# Designing a minibinder for ZapA

The target is the cell division protein ZapA from Bradyrhizobium, possibly just one domain of it.

Target sequence: MKRLKLGMATDKAASLVSDDGVITLACEDARDVAMSIARAVNHHDALVAALTPFRSREMGNALVHMIDYREPNSEAAQARLIQLVAMIDVILDSAEAEEDEPDAAS

The site lies along its helices, between Arg39 and Ile91. The binder has 72 residues, forming two helices joined by a loop.

Starting binder: SKKEDKRKIKVLKTIKKILKRAIRILEVVLKEVPLDEELTRLLKKALELIKEFDKAAERRIKELEKEVKREQ

Every structure and outcome here comes from prediction rather than measurement. Each mutant is made from, and compared with, the template, the best binder so far. The first template is the starting binder, which cannot be placed reliably on the target.

## Mutant 1

Problem: Would you expect Ala22 to Val and Leu26 to Lys in helix 1, with Glu52 to Pro in helix 2, to loosen the binder's hold?

Solution: Yes, the predicted hold loosens. Proline tends to disrupt helices, but neither design docks convincingly, so the cause is unclear.

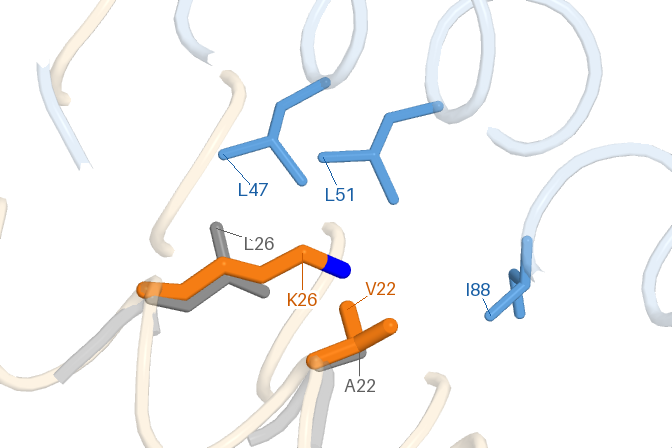
Leu26 to Lys and Ala22 to Val by target Leu47, Leu51 and Ile88, with the old binder laid onto the new pose (old side chains gray, new orange, target residues blue). Each close-up shows one of several predicted models, with close polar atoms joined by dashes; the text follows the consensus of the predictions, so the two can differ.

## Mutant 2

Problem: Is Ala22 to Ile alone worth pursuing for binding?

Solution: No, it is predicted to bind worse. Placement stays uncertain, though this helix 1 position may have little room for a branched side chain.

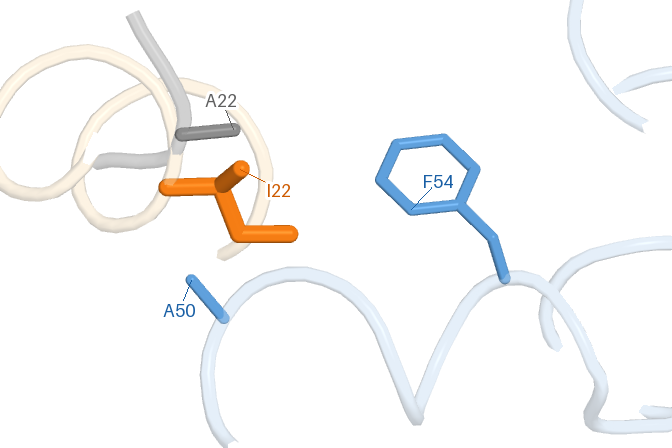
Ala22 to Ile by target Ala50 and Phe54.

## Mutant 3

Problem: True or false: with Leu19 to Asn in helix 1 and Glu52 to Ser in helix 2, predicted binding falls below the template's.

Solution: True, it falls. Both new residues favor helices less than the old ones, but there are no trustworthy contacts to consult.

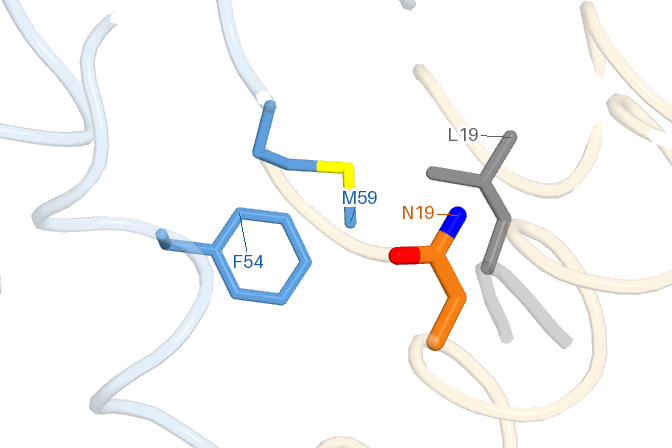
Leu19 to Asn by target Phe54 and Met59.

## Mutant 4

Problem: Would you expect Ile15 to Glu, in helix 1, to weaken the hold?

Solution: Yes, the modelled hold weakens. The binding arrangement remains unresolved, so we can only suspect that charge is a poor substitute for a hydrophobic side chain here.

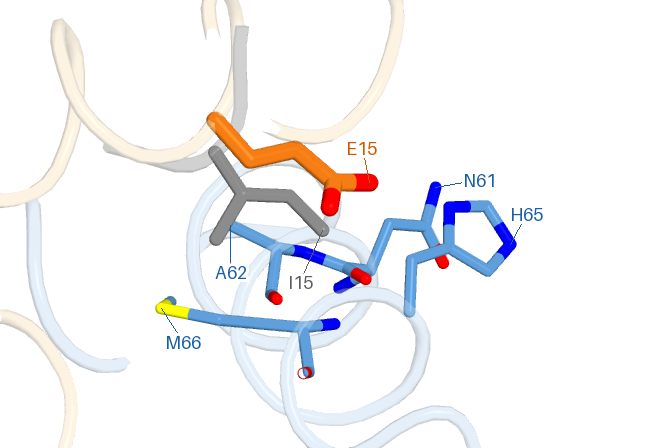
Ile15 to Glu by target Ala62, His65 and Met66, with the old binder laid onto the new pose.

## Mutant 5

Problem: Is Leu12 to Phe in helix 1, with Leu43 to Phe and Phe53 to Glu in helix 2, worth pursuing?

Solution: No, computed binding is worse. Two leucines become bulkier and a ring gives way to a charge, but without a dependable pose none can be singled out.

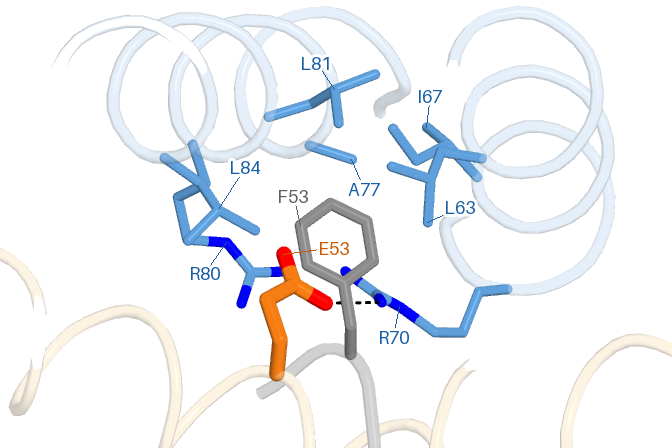
Phe53 to Glu by target Leu63, Ile67, Arg80 and Leu84.

## Mutant 6

Problem: True or false: Val11 to Ile and Glu32 to Leu in helix 1, with Leu43 to Asp in helix 2, lower predicted binding.

Solution: False; it is about the same, and the template stays. A tie between two designs that cannot be placed says little about what these positions tolerate.

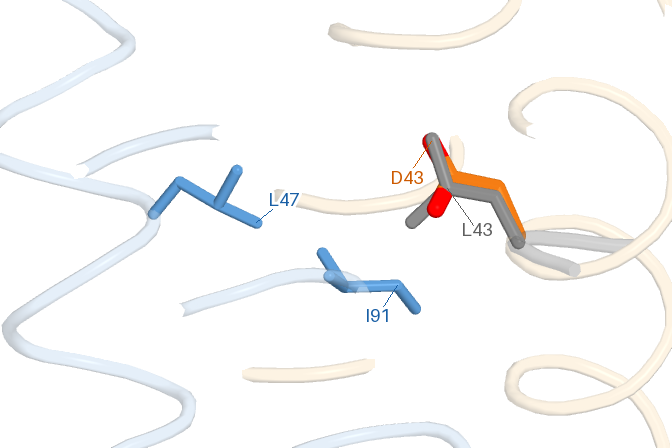
Leu43 to Asp by target Leu47 and Ile91.

## Mutant 7

Problem: Would you expect Ile15 to Phe and Arg21 to Ile, both in helix 1, to loosen the hold?

Solution: Yes, it loosens in the prediction. The pose is still doubtful, and simply adding hydrophobic surface does not appear to be enough.

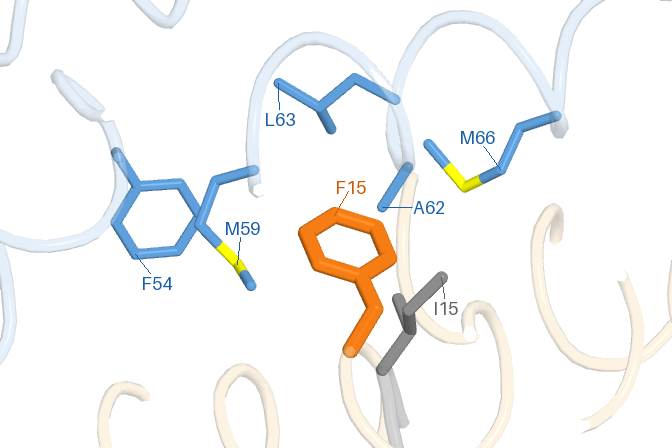
Ile15 to Phe by target Met59, Ala62 and Met66.

## Mutant 8

Problem: Are Ile15 to Trp, Ala22 to Trp and Val28 to His, all in helix 1, worth pursuing together?

Solution: No, expected binding is worse. Three rings on one helix could cause crowding, although no reliable complex is available to confirm it.

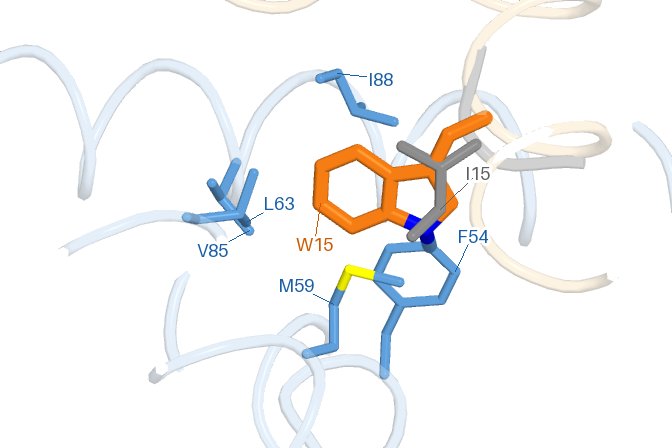
Ile15 to Trp by target Phe54, Met59 and Leu63, with the old binder laid onto the new pose.

## Mutant 9

Problem: True or false: with Ala46 to Ile, in helix 2, predicted binding falls below the template's.

Solution: False; it improves, and this mutant becomes the template. The binder now has a well-defined pose, with Ile46 nestled against target Leu84, Met87 and Ile88. Isoleucine probably fills a hydrophobic space that alanine's lone methyl group cannot. As the only mutation, it earns the credit.

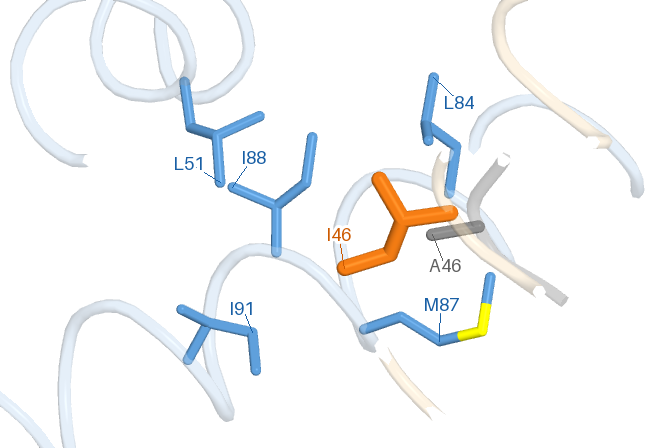
Ala46 to Ile by target Leu84, Met87 and Ile88.

## Mutant 10

Problem: Would you expect Ala57 to Gly and Arg60 to Leu, both in helix 2, to loosen the hold?

Solution: No, the predicted hold tightens, and both join the template. Arg60 only grazes target Met66, whereas Leu60 rests against it and target Tyr69. Gly57 gives up most of alanine's contact with that methionine, while binder Leu19 gains target Leu63. Leucine plausibly suits this nonpolar surface better than arginine, but the two mutations are not tested separately.

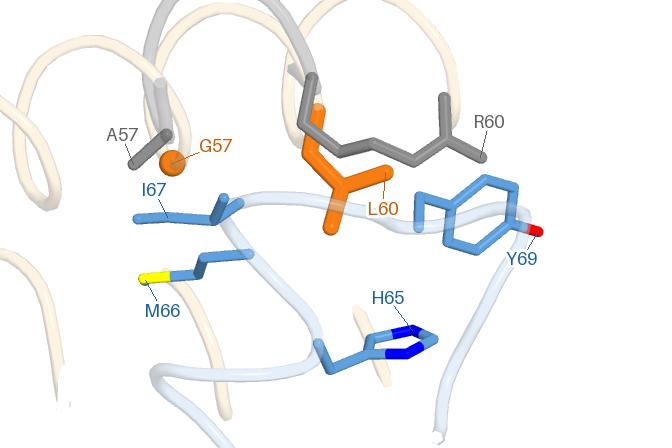
Arg60 to Leu and Ala57 to Gly by target Met66 and Tyr69.

## Mutant 11

Problem: Is Lys16 to Met in helix 1, with Leu43 to Arg and Phe53 to Lys in helix 2, worth pursuing?

Solution: No, predicted binding is far worse, and the pose becomes unreliable. In the template, Lys16 just brushes target Met66, Leu43 meets target Ile91, and Phe53 sits among target Leu63, Ile67, Arg80, Leu81 and Leu84. Putting positive charges into those last two largely hydrophobic settings is the likeliest problem.

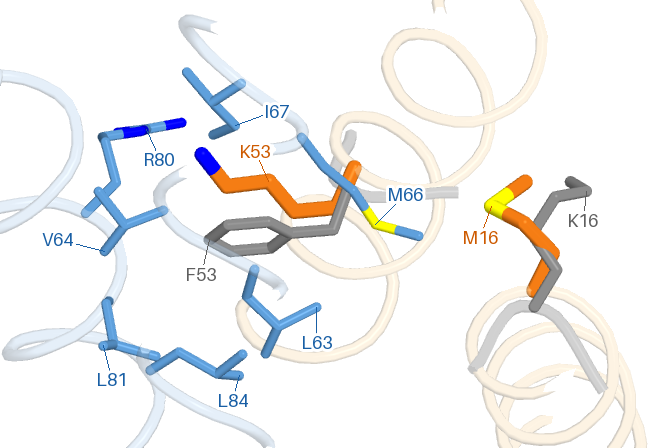
Phe53 to Lys and Lys16 to Met by target Leu63, Met66, Ile67 and Leu84, with the mutant laid onto the template's pose.

## Mutant 12

Problem: True or false: Arg21 to Ile in helix 1, with Leu43 to Val in helix 2, lowers predicted binding.

Solution: True, it drops. Ile21 loses arginine's faint contact with target Ala49 and Ala50, and the shorter Val43 hardly reaches target Ile91. Binder Leu39 and Ile46 pick up that isoleucine, and binder Leu26 trades target Leu47 for Leu51. Meanwhile, binder Ile18 leaves target Pro53, and binder Ile25 leaves target Leu47. The new contacts apparently fail to repay the losses.

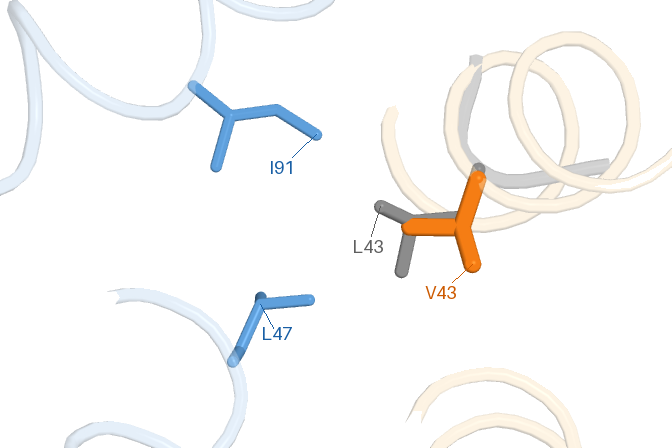
Leu43 to Val by target Leu47 and Ile91.

## Mutant 13

Problem: Would you expect Val33 to Ile, in the loop, to loosen the hold?

Solution: No, the computed hold is about the same, so the template keeps valine. Either side chain lies against target Ala40 and His43, and the extra carbon finds no new partner.

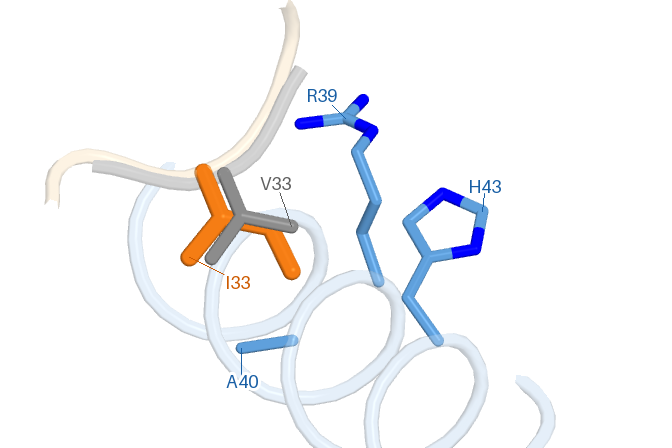
Val33 to Ile by target Ala40 and His43.

## Mutant 14

Problem: Is Ile15 to Trp with Val28 to Ala, both in helix 1, worth pursuing?

Solution: No, modelled binding is far worse, with no credible pose. The template's Ile15 fits against target Met59, Ala62 and Met66, and its Val28 against target His43. Tryptophan may be too large, in keeping with the earlier aromatic mutants at position 15, though shrinking Val28 could also contribute.

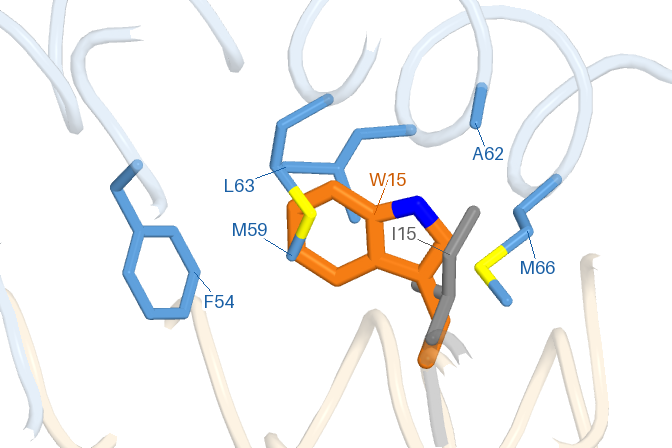
Ile15 to Trp by target Met59, Ala62 and Met66, with the mutant laid onto the template's pose.

## Mutant 15

Problem: True or false: Glu32 to His in helix 1, with Ile50 to Lys in helix 2, lowers predicted binding.

Solution: True, it falls sharply, and the binder can no longer be placed. The template's Glu32 hydrogen-bonds to target His43, while its Ile50 contacts target Phe54 and Leu84. Losing that bond or burying a lysine could each be responsible.

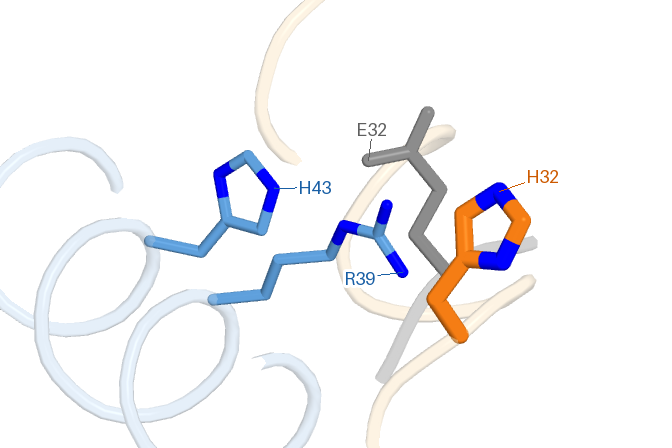
Glu32 to His by target Arg39 and His43, with the mutant laid onto the template's pose.

## Mutant 16

Problem: Would you expect Lys45 to Glu, Leu49 to Ile and Leu60 to Val, all in helix 2, to loosen the hold?

Solution: No, the predicted hold is essentially unchanged, and none is kept. Glu45 retains target Met87 and adds a hydrogen bond to target Gln83. Ile49 adds target Arg80 to leucine's partners, Gln83, Leu84 and Met87, while Val60 preserves contact with target Met66 and Tyr69. Extra contacts need not bring a predicted gain.

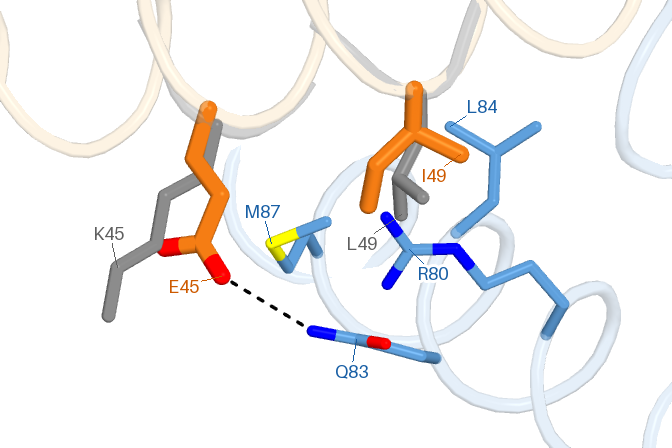
Leu49 to Ile and Lys45 to Glu by target Arg80, Gln83, Leu84 and Met87.

## Mutant 17

Problem: Is Glu52 to Asp, in helix 2, worth pursuing?

Solution: Not for binding, which is predicted to stay about level, so the template stands. Glu52 forms a salt bridge with target Arg80, which the shorter aspartate scarcely reaches. Binder Val28 also loses target His43, and binder Phe53 loses target Leu81. This particular bridge seems dispensable.

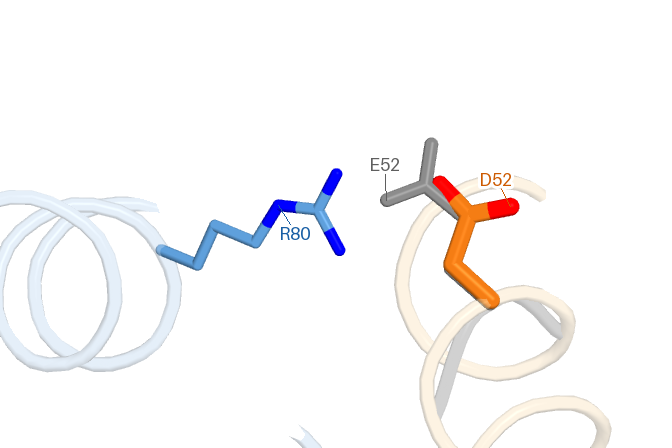
Glu52 to Asp by target Arg80.

## Mutant 18

Problem: True or false: Ile18 to Thr and Leu19 to Met in helix 1, with Leu49 to Glu in helix 2, lower predicted binding.

Solution: False; it improves, and all three enter the template. Thr18 keeps isoleucine's contacts with target Pro53 and Met59. Met19 stays on target Phe54 but exchanges target Met59 and Leu63 for Met66, which binder Ala56 also gains. Glu49 gives up leucine's packing and takes over the salt bridge to target Arg80 from binder Glu52. A better-placed charge or methionine's flexibility may help, but their effects cannot be separated.

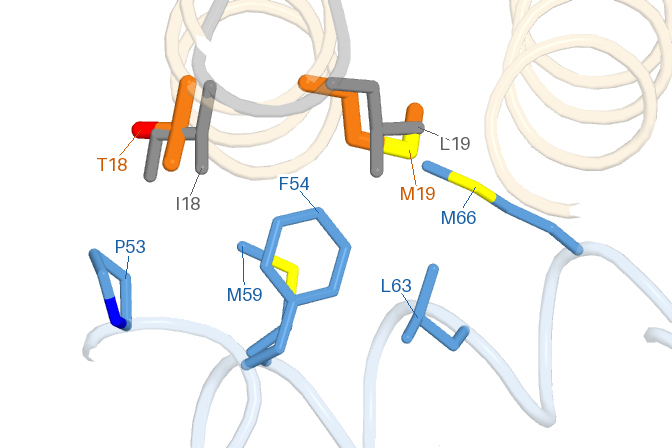
Leu19 to Met and Ile18 to Thr by target Pro53, Phe54, Met59 and Met66.

## Mutant 19

Problem: Would you expect Arg21 to Asn in helix 1, with Phe53 to Ile in helix 2, to loosen the hold?

Solution: No, the predicted hold tightens, and both are kept. Asn21 lightly touches target Ala50, where this template's arginine has no lasting contact. Ile53 retains target Ile67 and exchanges target Leu63 and Leu84 for Met66, which binder Ala56 loses. A smaller hydrophobic side chain may seat better, though the contacts alone do not explain the gain.

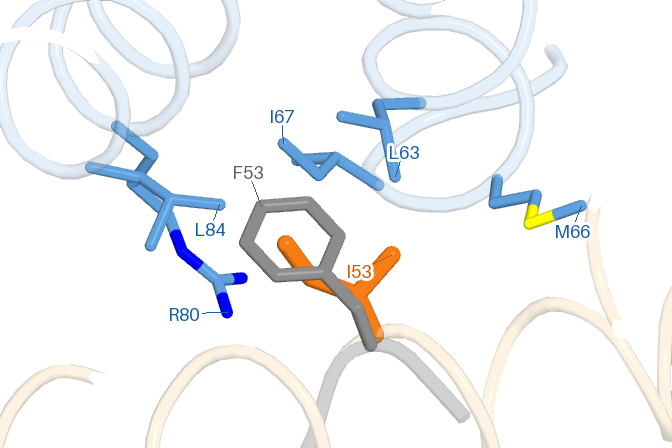
Phe53 to Ile by target Leu63, Met66, Ile67 and Leu84.

## What ZapA asks of a binder

Mutant 19 is the best design overall, with a confidently modelled interface and far better predicted binding than the start. It combines the mutations of mutants 9, 10, 18 and 19.

Final binder: SKKEDKRKIKVLKTIKKTMKNAIRILEVVLKEVPLDEELTRLLKKILEEIKEIDKAGERLIKELEKEVKREQ

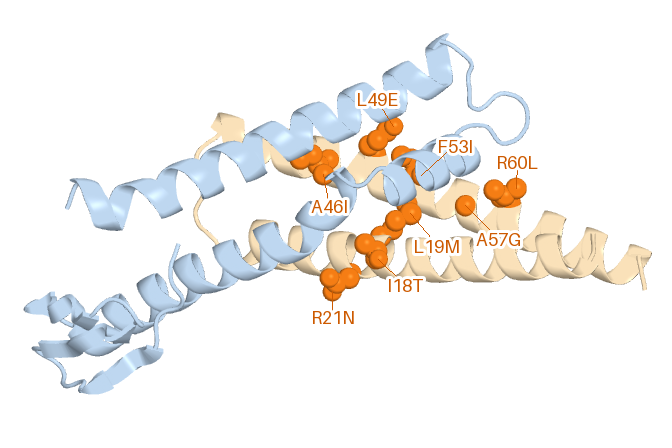
The final complex, with the target pale blue, the binder pale orange and side chains that differ from the start as orange spheres.

The predictions favor medium-sized hydrophobic side chains along both helices. The clearest case is binder Ile46, against target Met87 and Ile88. Nearby, binder Leu42 and Leu43 cover target Ile91, and binder Ile50 meets target Phe54 and Leu84. Binder Leu12, Ile15, Met19 and Ile53 surround target Met66, with binder Leu60 reaching target Tyr69. Along helix 1, Thr18 lies against target Pro53 and Met59, the small Ala22 against target Phe54, and Ile25 and Leu26 against target Leu47.

The favored design keeps its polar links at the edges: binder Glu32 hydrogen-bonds to target His43, and binder Glu49 pairs with target Arg80.

The predictions disfavor charge or aromatic bulk at binder position 15, larger residues at 22, charge at 50 or 53, and arginine or valine at 43. Most of these warnings come from combined mutations or uncertain poses, so they are less secure than the predicted benefit of isoleucine at 46.